Biochemist: The target is chloramphenicol 3-O phosphotransferase from Actinomycetes: MTGVAIRVIVLNGGSSSGKSGIARCLQAVLPDPWLAVGVDTLIDAMPVSMRTTEADIEFSPGGGVGLGPKFTALQAAWMQGVAATVRAGARVVIDDVFLGGGGSQRRWQEVLAGLDVLWVGVRCESAVAEGREIARGDRVAGMAASQAEVVHEGVVYDLEVDTTHTEALECARTIAARLG

The starting design is a 94-residue minibinder: MEEEFKKLFKAFKKMRKDFKPDDAELFMDFRSLIIKYFENGELDEEKFLKKLKGRSKNVVKFFKAFMEVLKKEPDEDIVMQLYEFLQQLAQRKR

Computed backbone of the complex, before any changes:
């Protein structure tokens, strides 16, 4: 009855579980424009020196997150930036892999405090996710299967979709119906 | 703690050269080690070291260096963010 429109959708699932496909389909089926961001967005925006085998990662002394590496400061800033984008009026789909399970969720919950968020679990059987990983060709094999269950541990969802035998568009329509 | 992080990142650089698909399970095994350590204070180092048997020298050095970070009793959120970042980098082809 409040009718408050959800302005953030968070998709959590293992690597190669179909999250990016679902995000694209959501952008196509939802009546308002939605921005899509993900963990790859942050990593791809980082300096090459932080992403290569020859990288030297430096500490951020006293930068508000203690003695953590510089990437921790960038991640915190990026997450705050996403939240600020939503507070400025945008609708955002966040495509993430909660390697910390419930802890990863809590980190987002703190940053998105006060916003109306739809928490979506994207499940995929490990063998199917592995096949998709191999087909995409830009990932080291074996990570998708190893992540398939652990990323959901301790995470509380509003709904779950399963891409094992369901296409991304159908999953997106299920999510869109929940926005209501 | 800075020295341990520096050693870890240097070992990570070398590990990526040797990283094989079969090594992916080591990241999930180590994730479990981290979580159990912060849940109940138990660092089952010996059990994890057995899983390194037969792996390349640089893979072994990396996970040992990460173990040394844990032994310095770091903040849990820092360790998990570090783990997540390194895992995300390792899964991407160079």
């Amino acid at each position: 009855m409040t009718g408050v429109a959800i302005r953030v959708i968070v998709l959590n699932g293992g690597s190669s579980s179909g999250k990016s496909g679902i995000a694209r389909c959501l952008q196509a089926v939802l009546p308002d424009p939605w921005l899509a961001v993900g963990v790859d967005t942050l990593i791809d925006a980082m300096p090459v020196s932080m992403r290569t085998t020859e990288a030297d990662i430096e500490f951020s002394p006293g930068g508000g997150v203690g003695l953590g590496p510089k990437f921790t400061a960038l991640q915190a800033a990026w997450m705050q930036g996403v939240a600020a984008t939503v507070r400025a009026g945008a609708r955002v789909v966040i495509d993430d892999v909660f390697l910390g399970g419930g802890g990863s969720q809590r980190r987002w919950q703190e940053v998105l405090a006060g916003l109306d968020v739809l928490w979506v679990g994207v499940r995929c059987e490990s063998a199917v996710a592995e096949g998709r990983e191999i087909a995409r060709g830009d990932r080291v094999a074996g990570m998708a299967a190893s992540q398939a269950e652990v990323v959901h541990e301790g995470v509380v969802y509003d709904l779950e979709v399963d891409t094992t035998h369901t296409e991304a568009l159908e999953c997106a329509r299920t999510i869109a119906a929940r926005l209501g | 703690m800075e020295e341990e992080f520096k050693k870890l990142f240097k070992a990570f650089k070398k590990m990526r050269k040797d990283f094989k698909p079969d090594d992916a399970e080591l990241f999930m095994d180590f994730r479990s080690l981290i979580i159990k350590y912060f849940e109940n204070g138990e660092l089952d180092e010996e059990k994890f070291l057995k899983k390194l048997k037969g792996r390349s020298k640089n893979v072994v050095k990396f996970f040992k260096a990460f173990m040394e970070v844990l032994k310095k009793e770091p903040d849990e959120d820092i360790v998990m963010q570090l783990y997540e970042f390194l895992q995300q980098l390792a899964q991407r082809k160079r």

Where do they meet?

Structural biologist: Binder helices 1, 2 and 5 and the tail lie across target helices and loops, where nonpolar residues such as Ile43, Phe71 and Met143 mix with charged ones such as Asp40, Arg107 and Glu153. All structures and binding effects here are computed, plausible but unmeasured.

Biochemist: Binder Ile35, in helix 2, has no steady target contact. What does Ile35 to Phe do?

Structural biologist: Predicted binding is improved, making this the baseline. The ring rests on target Gly100, probably reaching backbone that the shorter isoleucine cannot cover.

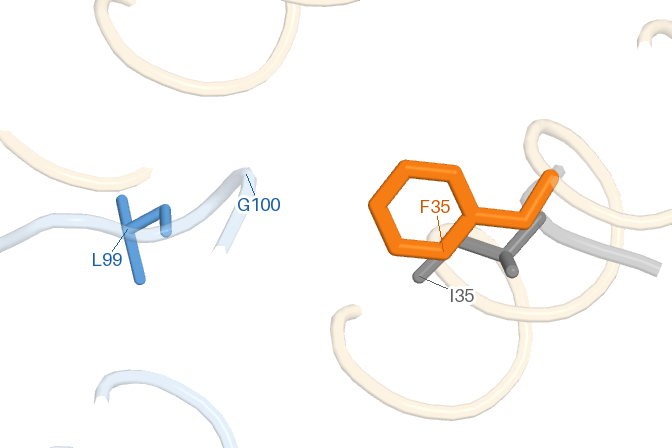
Ile35 to Phe near target Leu99 and Gly100, with the old side chain gray, the new one orange and target residues blue. Dashes in these pictures mark polar contacts in a single prediction; the description keeps to bonds found in a majority of the models.

Biochemist: The next step combines Lys6 to Arg, Phe9 to Glu, Leu82 to Thr and Gln91 to Gly. Lys6 has no steady partner, Phe9 and Leu82 touch target Pro69 and Phe71, and Gln91 contacts target Arg139, Val140, Met143 and Gln147.

Structural biologist: The combination comes out ahead in the prediction, and all four carry forward. Arg6 touches target Val65. Glu9 and Thr82 both meet target Leu67 and hydrogen-bond to the backbone of Gly66 and Gly68, respectively. Gly91 keeps only the backbone bond to target Val140. Polar groups may suit the target's glycine-rich loop, but this step cannot apportion credit.

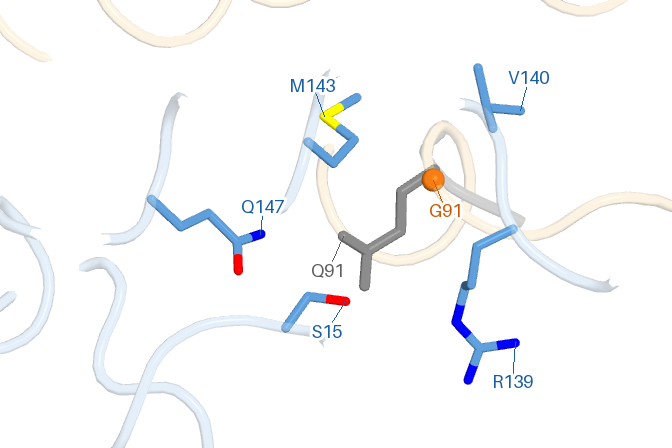
Gln91 to Gly near target Arg139, Val140, Met143 and Gln147.

Biochemist: Tail residue Arg92 forms salt bridges with target Asp40 and Asp44 and touches Ile43 and Arg139. And Arg92 to Gly?

Structural biologist: Computed binding goes down. Glycine only grazes target Arg139. Binder Arg94 picks up target Asp44, apparently too little to replace both bridges.

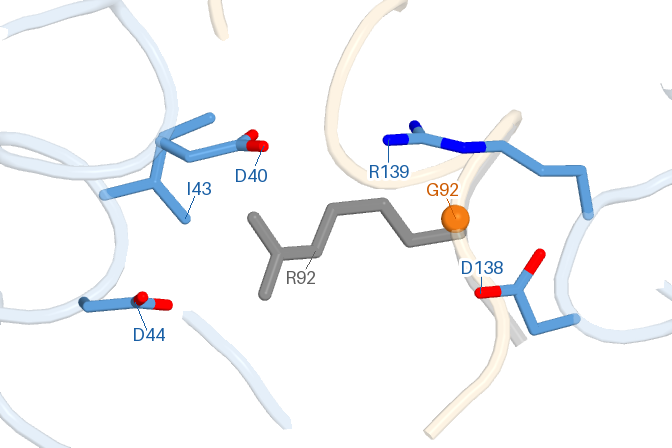
Arg92 to Gly near target Asp40, Ile43 and Asp44.

Biochemist: In helix 1, Phe5 lies against target Leu67, Gly68 and Pro69. What about Phe5 to Tyr?

Structural biologist: It falls far behind in the prediction, and the binder cannot be placed reliably. The added hydroxyl may lack room or a polar partner there.

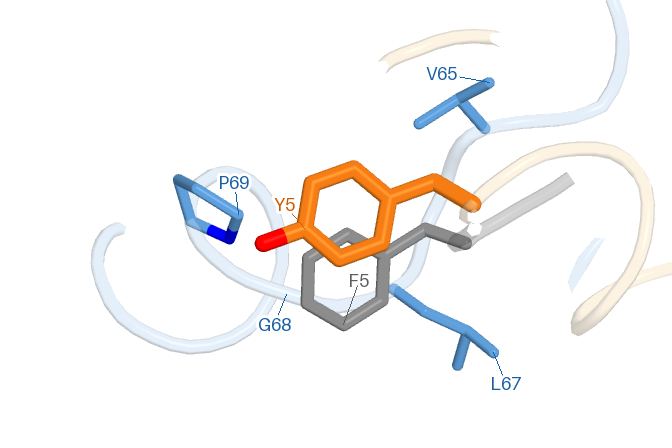
Phe5 to Tyr, overlaid on the baseline pose, near target Leu67, Gly68 and Pro69.

Biochemist: Lys13 hydrogen-bonds to the backbone of target Ser49. How does Lys13 to Arg fare?

Structural biologist: Predicted binding is essentially unchanged, so lysine stays. Arginine makes the same bond, suggesting either long, positive donor serves.

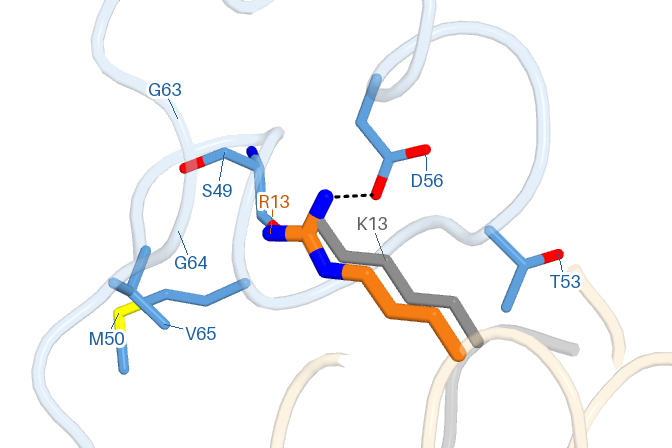
Lys13 to Arg near target Ser49 and Met50.

Biochemist: Leu89, in helix 5, leans on target Arg51. And Leu89 to Phe?

Structural biologist: Computed binding drops sharply. The ring adds target Ile43 and Met50, but binder Ala24 and Phe27 lose target Met143. Its rigid bulk may shift the binder.

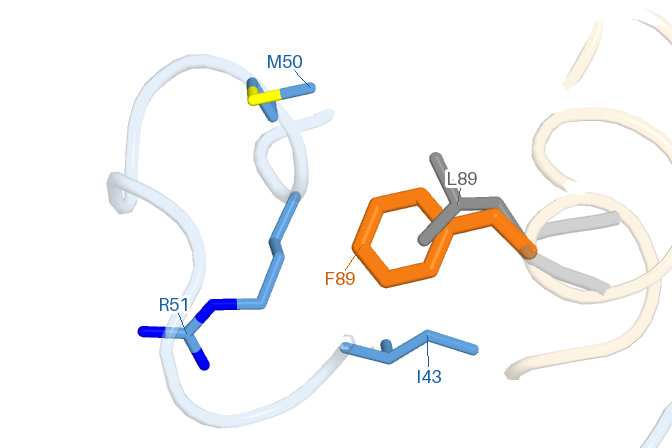
Leu89 to Phe near target Ile43, Met50 and Arg51.

Biochemist: Arg31, in helix 2, forms a salt bridge with target Glu153 and hydrogen-bonds to the Leu99 and Val150 backbones. What follows from Arg31 to Met?

Structural biologist: Predicted binding is greatly reduced, and no dependable placement emerges. Methionine is long but has neither charge nor side-chain donors, so that anchor presumably disappears.

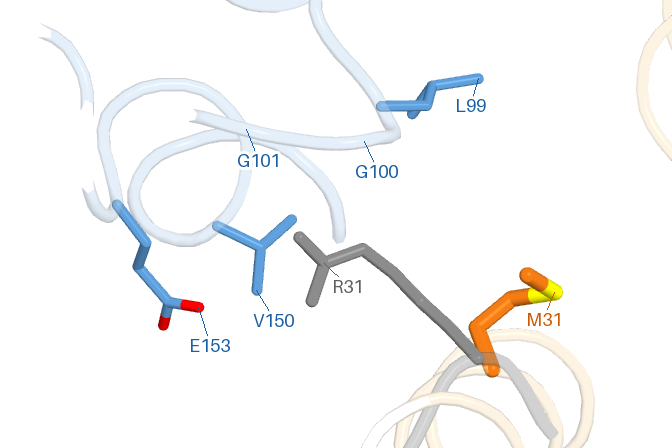
Arg31 to Met, overlaid on the baseline pose, near target Leu99, Val150 and Glu153.

Biochemist: Gln88, in helix 5, touches target Val39, Ile43 and Leu99. What about Gln88 to Tyr?

Structural biologist: This comes out ahead in the prediction and becomes the baseline. Tyrosine contacts target Val39, Ile43 and Val97 and hydrogen-bonds to Asp40 and Arg139. A ring tipped with a hydroxyl seems suited to a greasy pocket with charged neighbours.

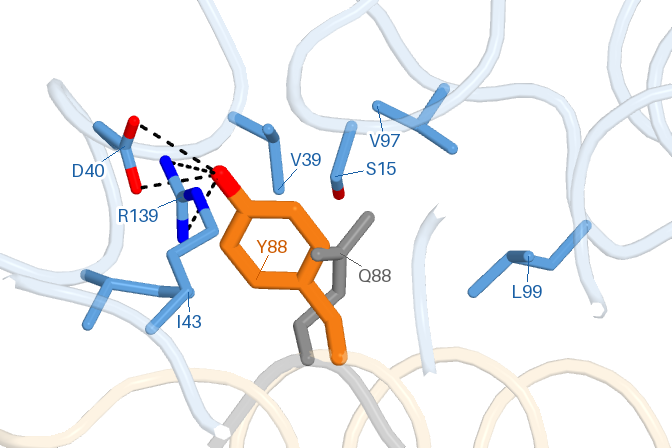
Gln88 to Tyr near target Val39, Asp40, Ile43, Val97 and Arg139.

Biochemist: Glu84 touches target Leu99, hydrogen-bonds to Gly100 and Ser104, and pairs with Arg107. And Glu84 to Ala?

Structural biologist: Predicted binding is reduced. Alanine retains only target Leu99. Binder Asp77 now pairs with target Arg107, but that probably cannot replace the carboxylate's whole network.

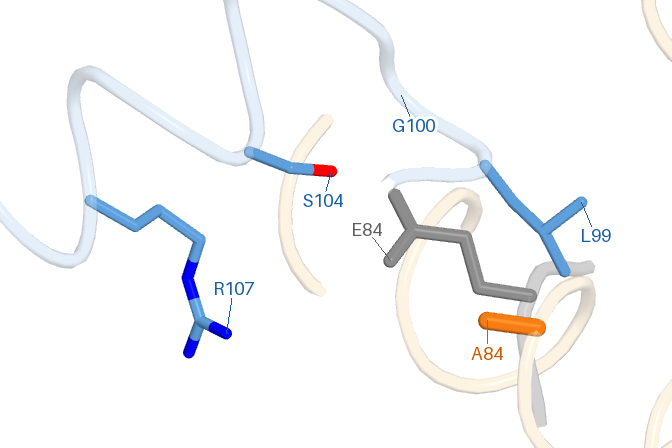
Glu84 to Ala near target Leu99, Gly100, Ser104 and Arg107.

Biochemist: Gly91 has just its backbone bond to target Val140. What does Gly91 to Arg do?

Structural biologist: Computed binding goes down. Arginine hydrogen-bonds to target Ser15 and touches Met143, but sits beside the likewise positive Arg139, which loses its bond to binder Tyr88. Crowding, with added repulsion, could explain it.

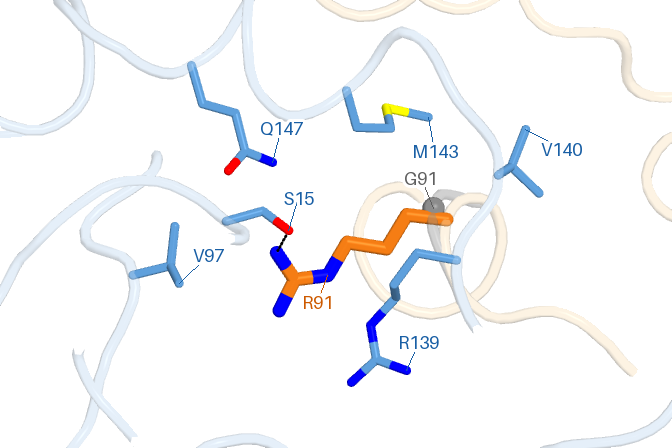
Gly91 to Arg near target Ser15, Arg139 and Met143.

Biochemist: Gln81, in helix 5, hydrogen-bonds to target Gln75 and touches Arg107. How about Gln81 to Trp?

Structural biologist: It lands far behind in the prediction. Tryptophan spreads over target Thr72, Gln75, Met79 and Arg107 but loses the hydrogen bond. Its bulk may also unsettle binder Glu84 and Tyr88, which both lose contact area.

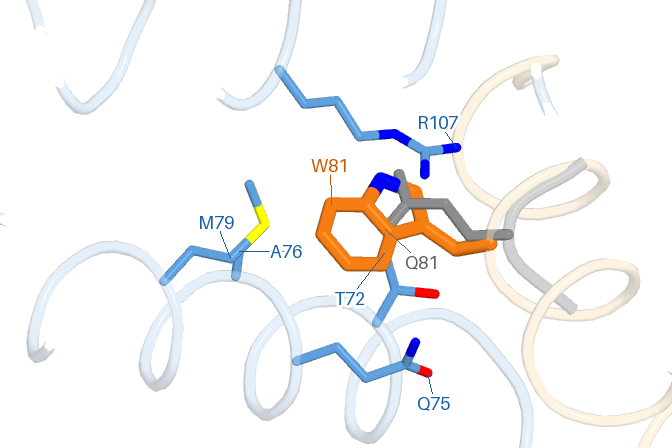
Gln81 to Trp near target Thr72, Gln75, Met79 and Arg107.

Biochemist: Gly91 to Gln restores the starting residue where glycine bonds only to target Val140. What happens?

Structural biologist: Predicted binding is reduced, although glutamine regains target Arg139, Met143 and Gln147. With charged and neutral replacements both behind, a long side chain may simply fit poorly. This supports glycine's share in the earlier combination, though Tyr88 has arrived since.

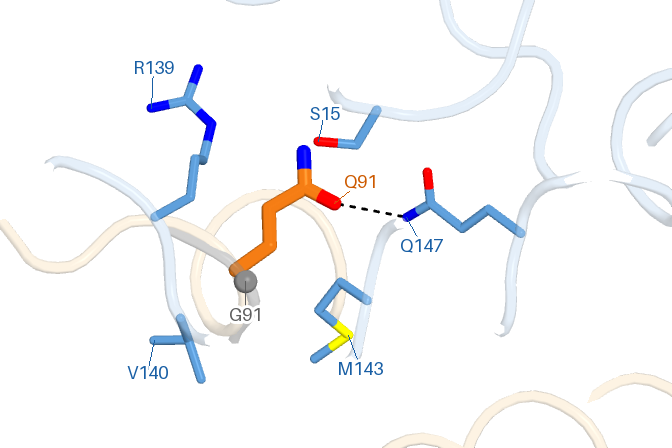
Gly91 to Gln near target Arg139, Met143 and Gln147.

Biochemist: Phe5 still covers target Leu67, Gly68 and Pro69. And Phe5 to Ile?

Structural biologist: Computed binding falls steeply. Isoleucine touches target Phe59 instead, and binder Leu8 and Glu9 lose target Leu67. Taken with tyrosine, this suggests the loop needs a flat, wholly nonpolar ring.

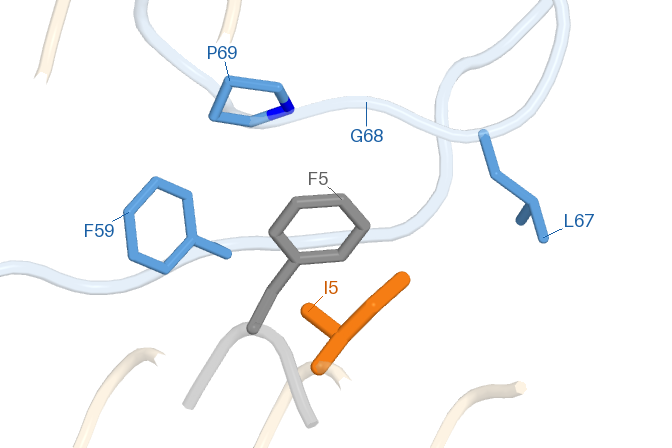
Phe5 to Ile near target Phe59, Leu67, Gly68 and Pro69.

Biochemist: Leu89 now touches target Ile43 and Arg51. What about Leu89 to Met?

Structural biologist: Predicted binding is about the same, and leucine stays. Methionine keeps both contacts, probably flexing to fit where phenylalanine cannot.

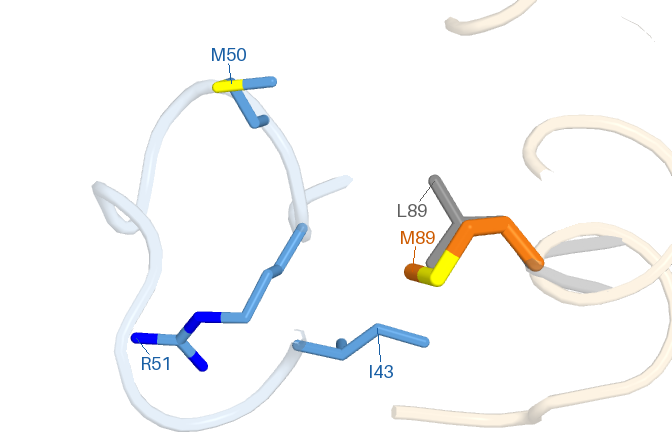
Leu89 to Met near target Ile43 and Arg51.

Biochemist: Phe85, in helix 5, sits among target Ile43, Met46, Leu67 and Phe71. And Phe85 to Met?

Structural biologist: That comes out far behind in the prediction. Methionine holds only target Ile43 and Phe71, and likely underfills this hydrophobic hollow.

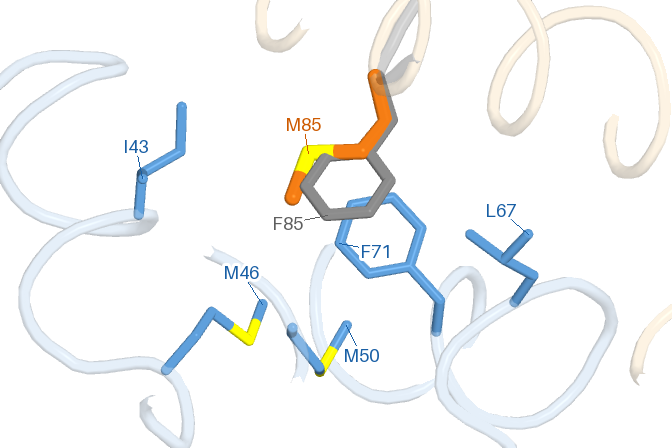
Phe85 to Met near target Ile43, Met46, Leu67 and Phe71.

Biochemist: Arg31 still binds target Glu153 and the Leu99 and Val150 backbones. What does Arg31 to His give?

Structural biologist: Computed binding goes down. Histidine only brushes target Leu99 and Val150. Shorter and mostly neutral, it apparently cannot supply arginine's network either.

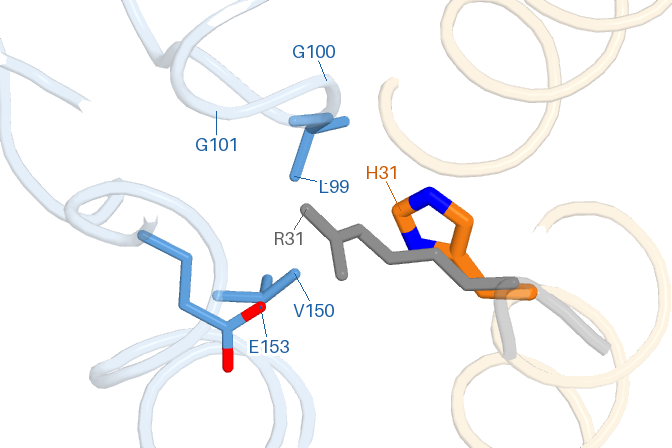
Arg31 to His near target Leu99, Val150 and Glu153.

Biochemist: Which design is best overall?

Structural biologist: The baseline carrying Lys6 to Arg, Phe9 to Glu, Ile35 to Phe, Leu82 to Thr, Gln88 to Tyr and Gln91 to Gly. It is far ahead of the start in the prediction, with a confidently modelled interface: MEEEFRKLEKAFKKMRKDFKPDDAELFMDFRSLIFKYFENGELDEEKFLKKLKGRSKNVVKFFKAFMEVLKKEPDEDIVMQTYEFLQYLAGRKR

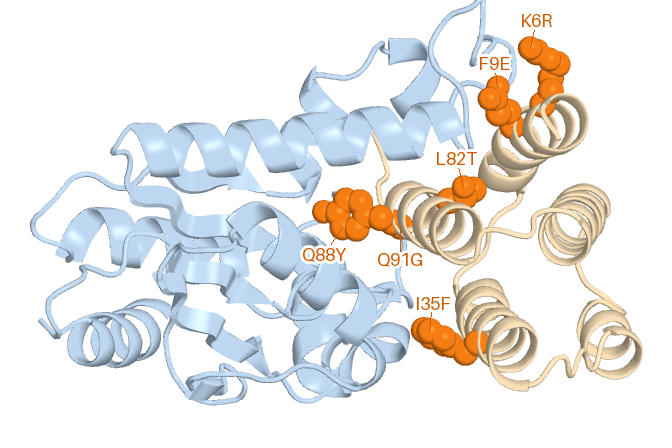
The final complex, target pale blue and binder pale orange, with side chains that differ from the start as orange spheres.

Biochemist: So what does this target want from a binder?

Structural biologist: The predictions favor phenylalanine at binder positions 5 and 85, against the target's Leu67 loop and hydrophobic hollow, and tyrosine at 88 for its mixed pocket. They favor Arg31, Glu84 and Arg92 opposite complementary target charges, glutamine at 81 and glycine at 91. Phe35 helps, though its contact does not persist in the final model. Position 13 accepts lysine or arginine, and 89 leucine or methionine. The predictions argue against stripping the charged anchors, altering the rings at 5 and 85, and adding bulk at 81, 89 or 91, even when it brings new contacts.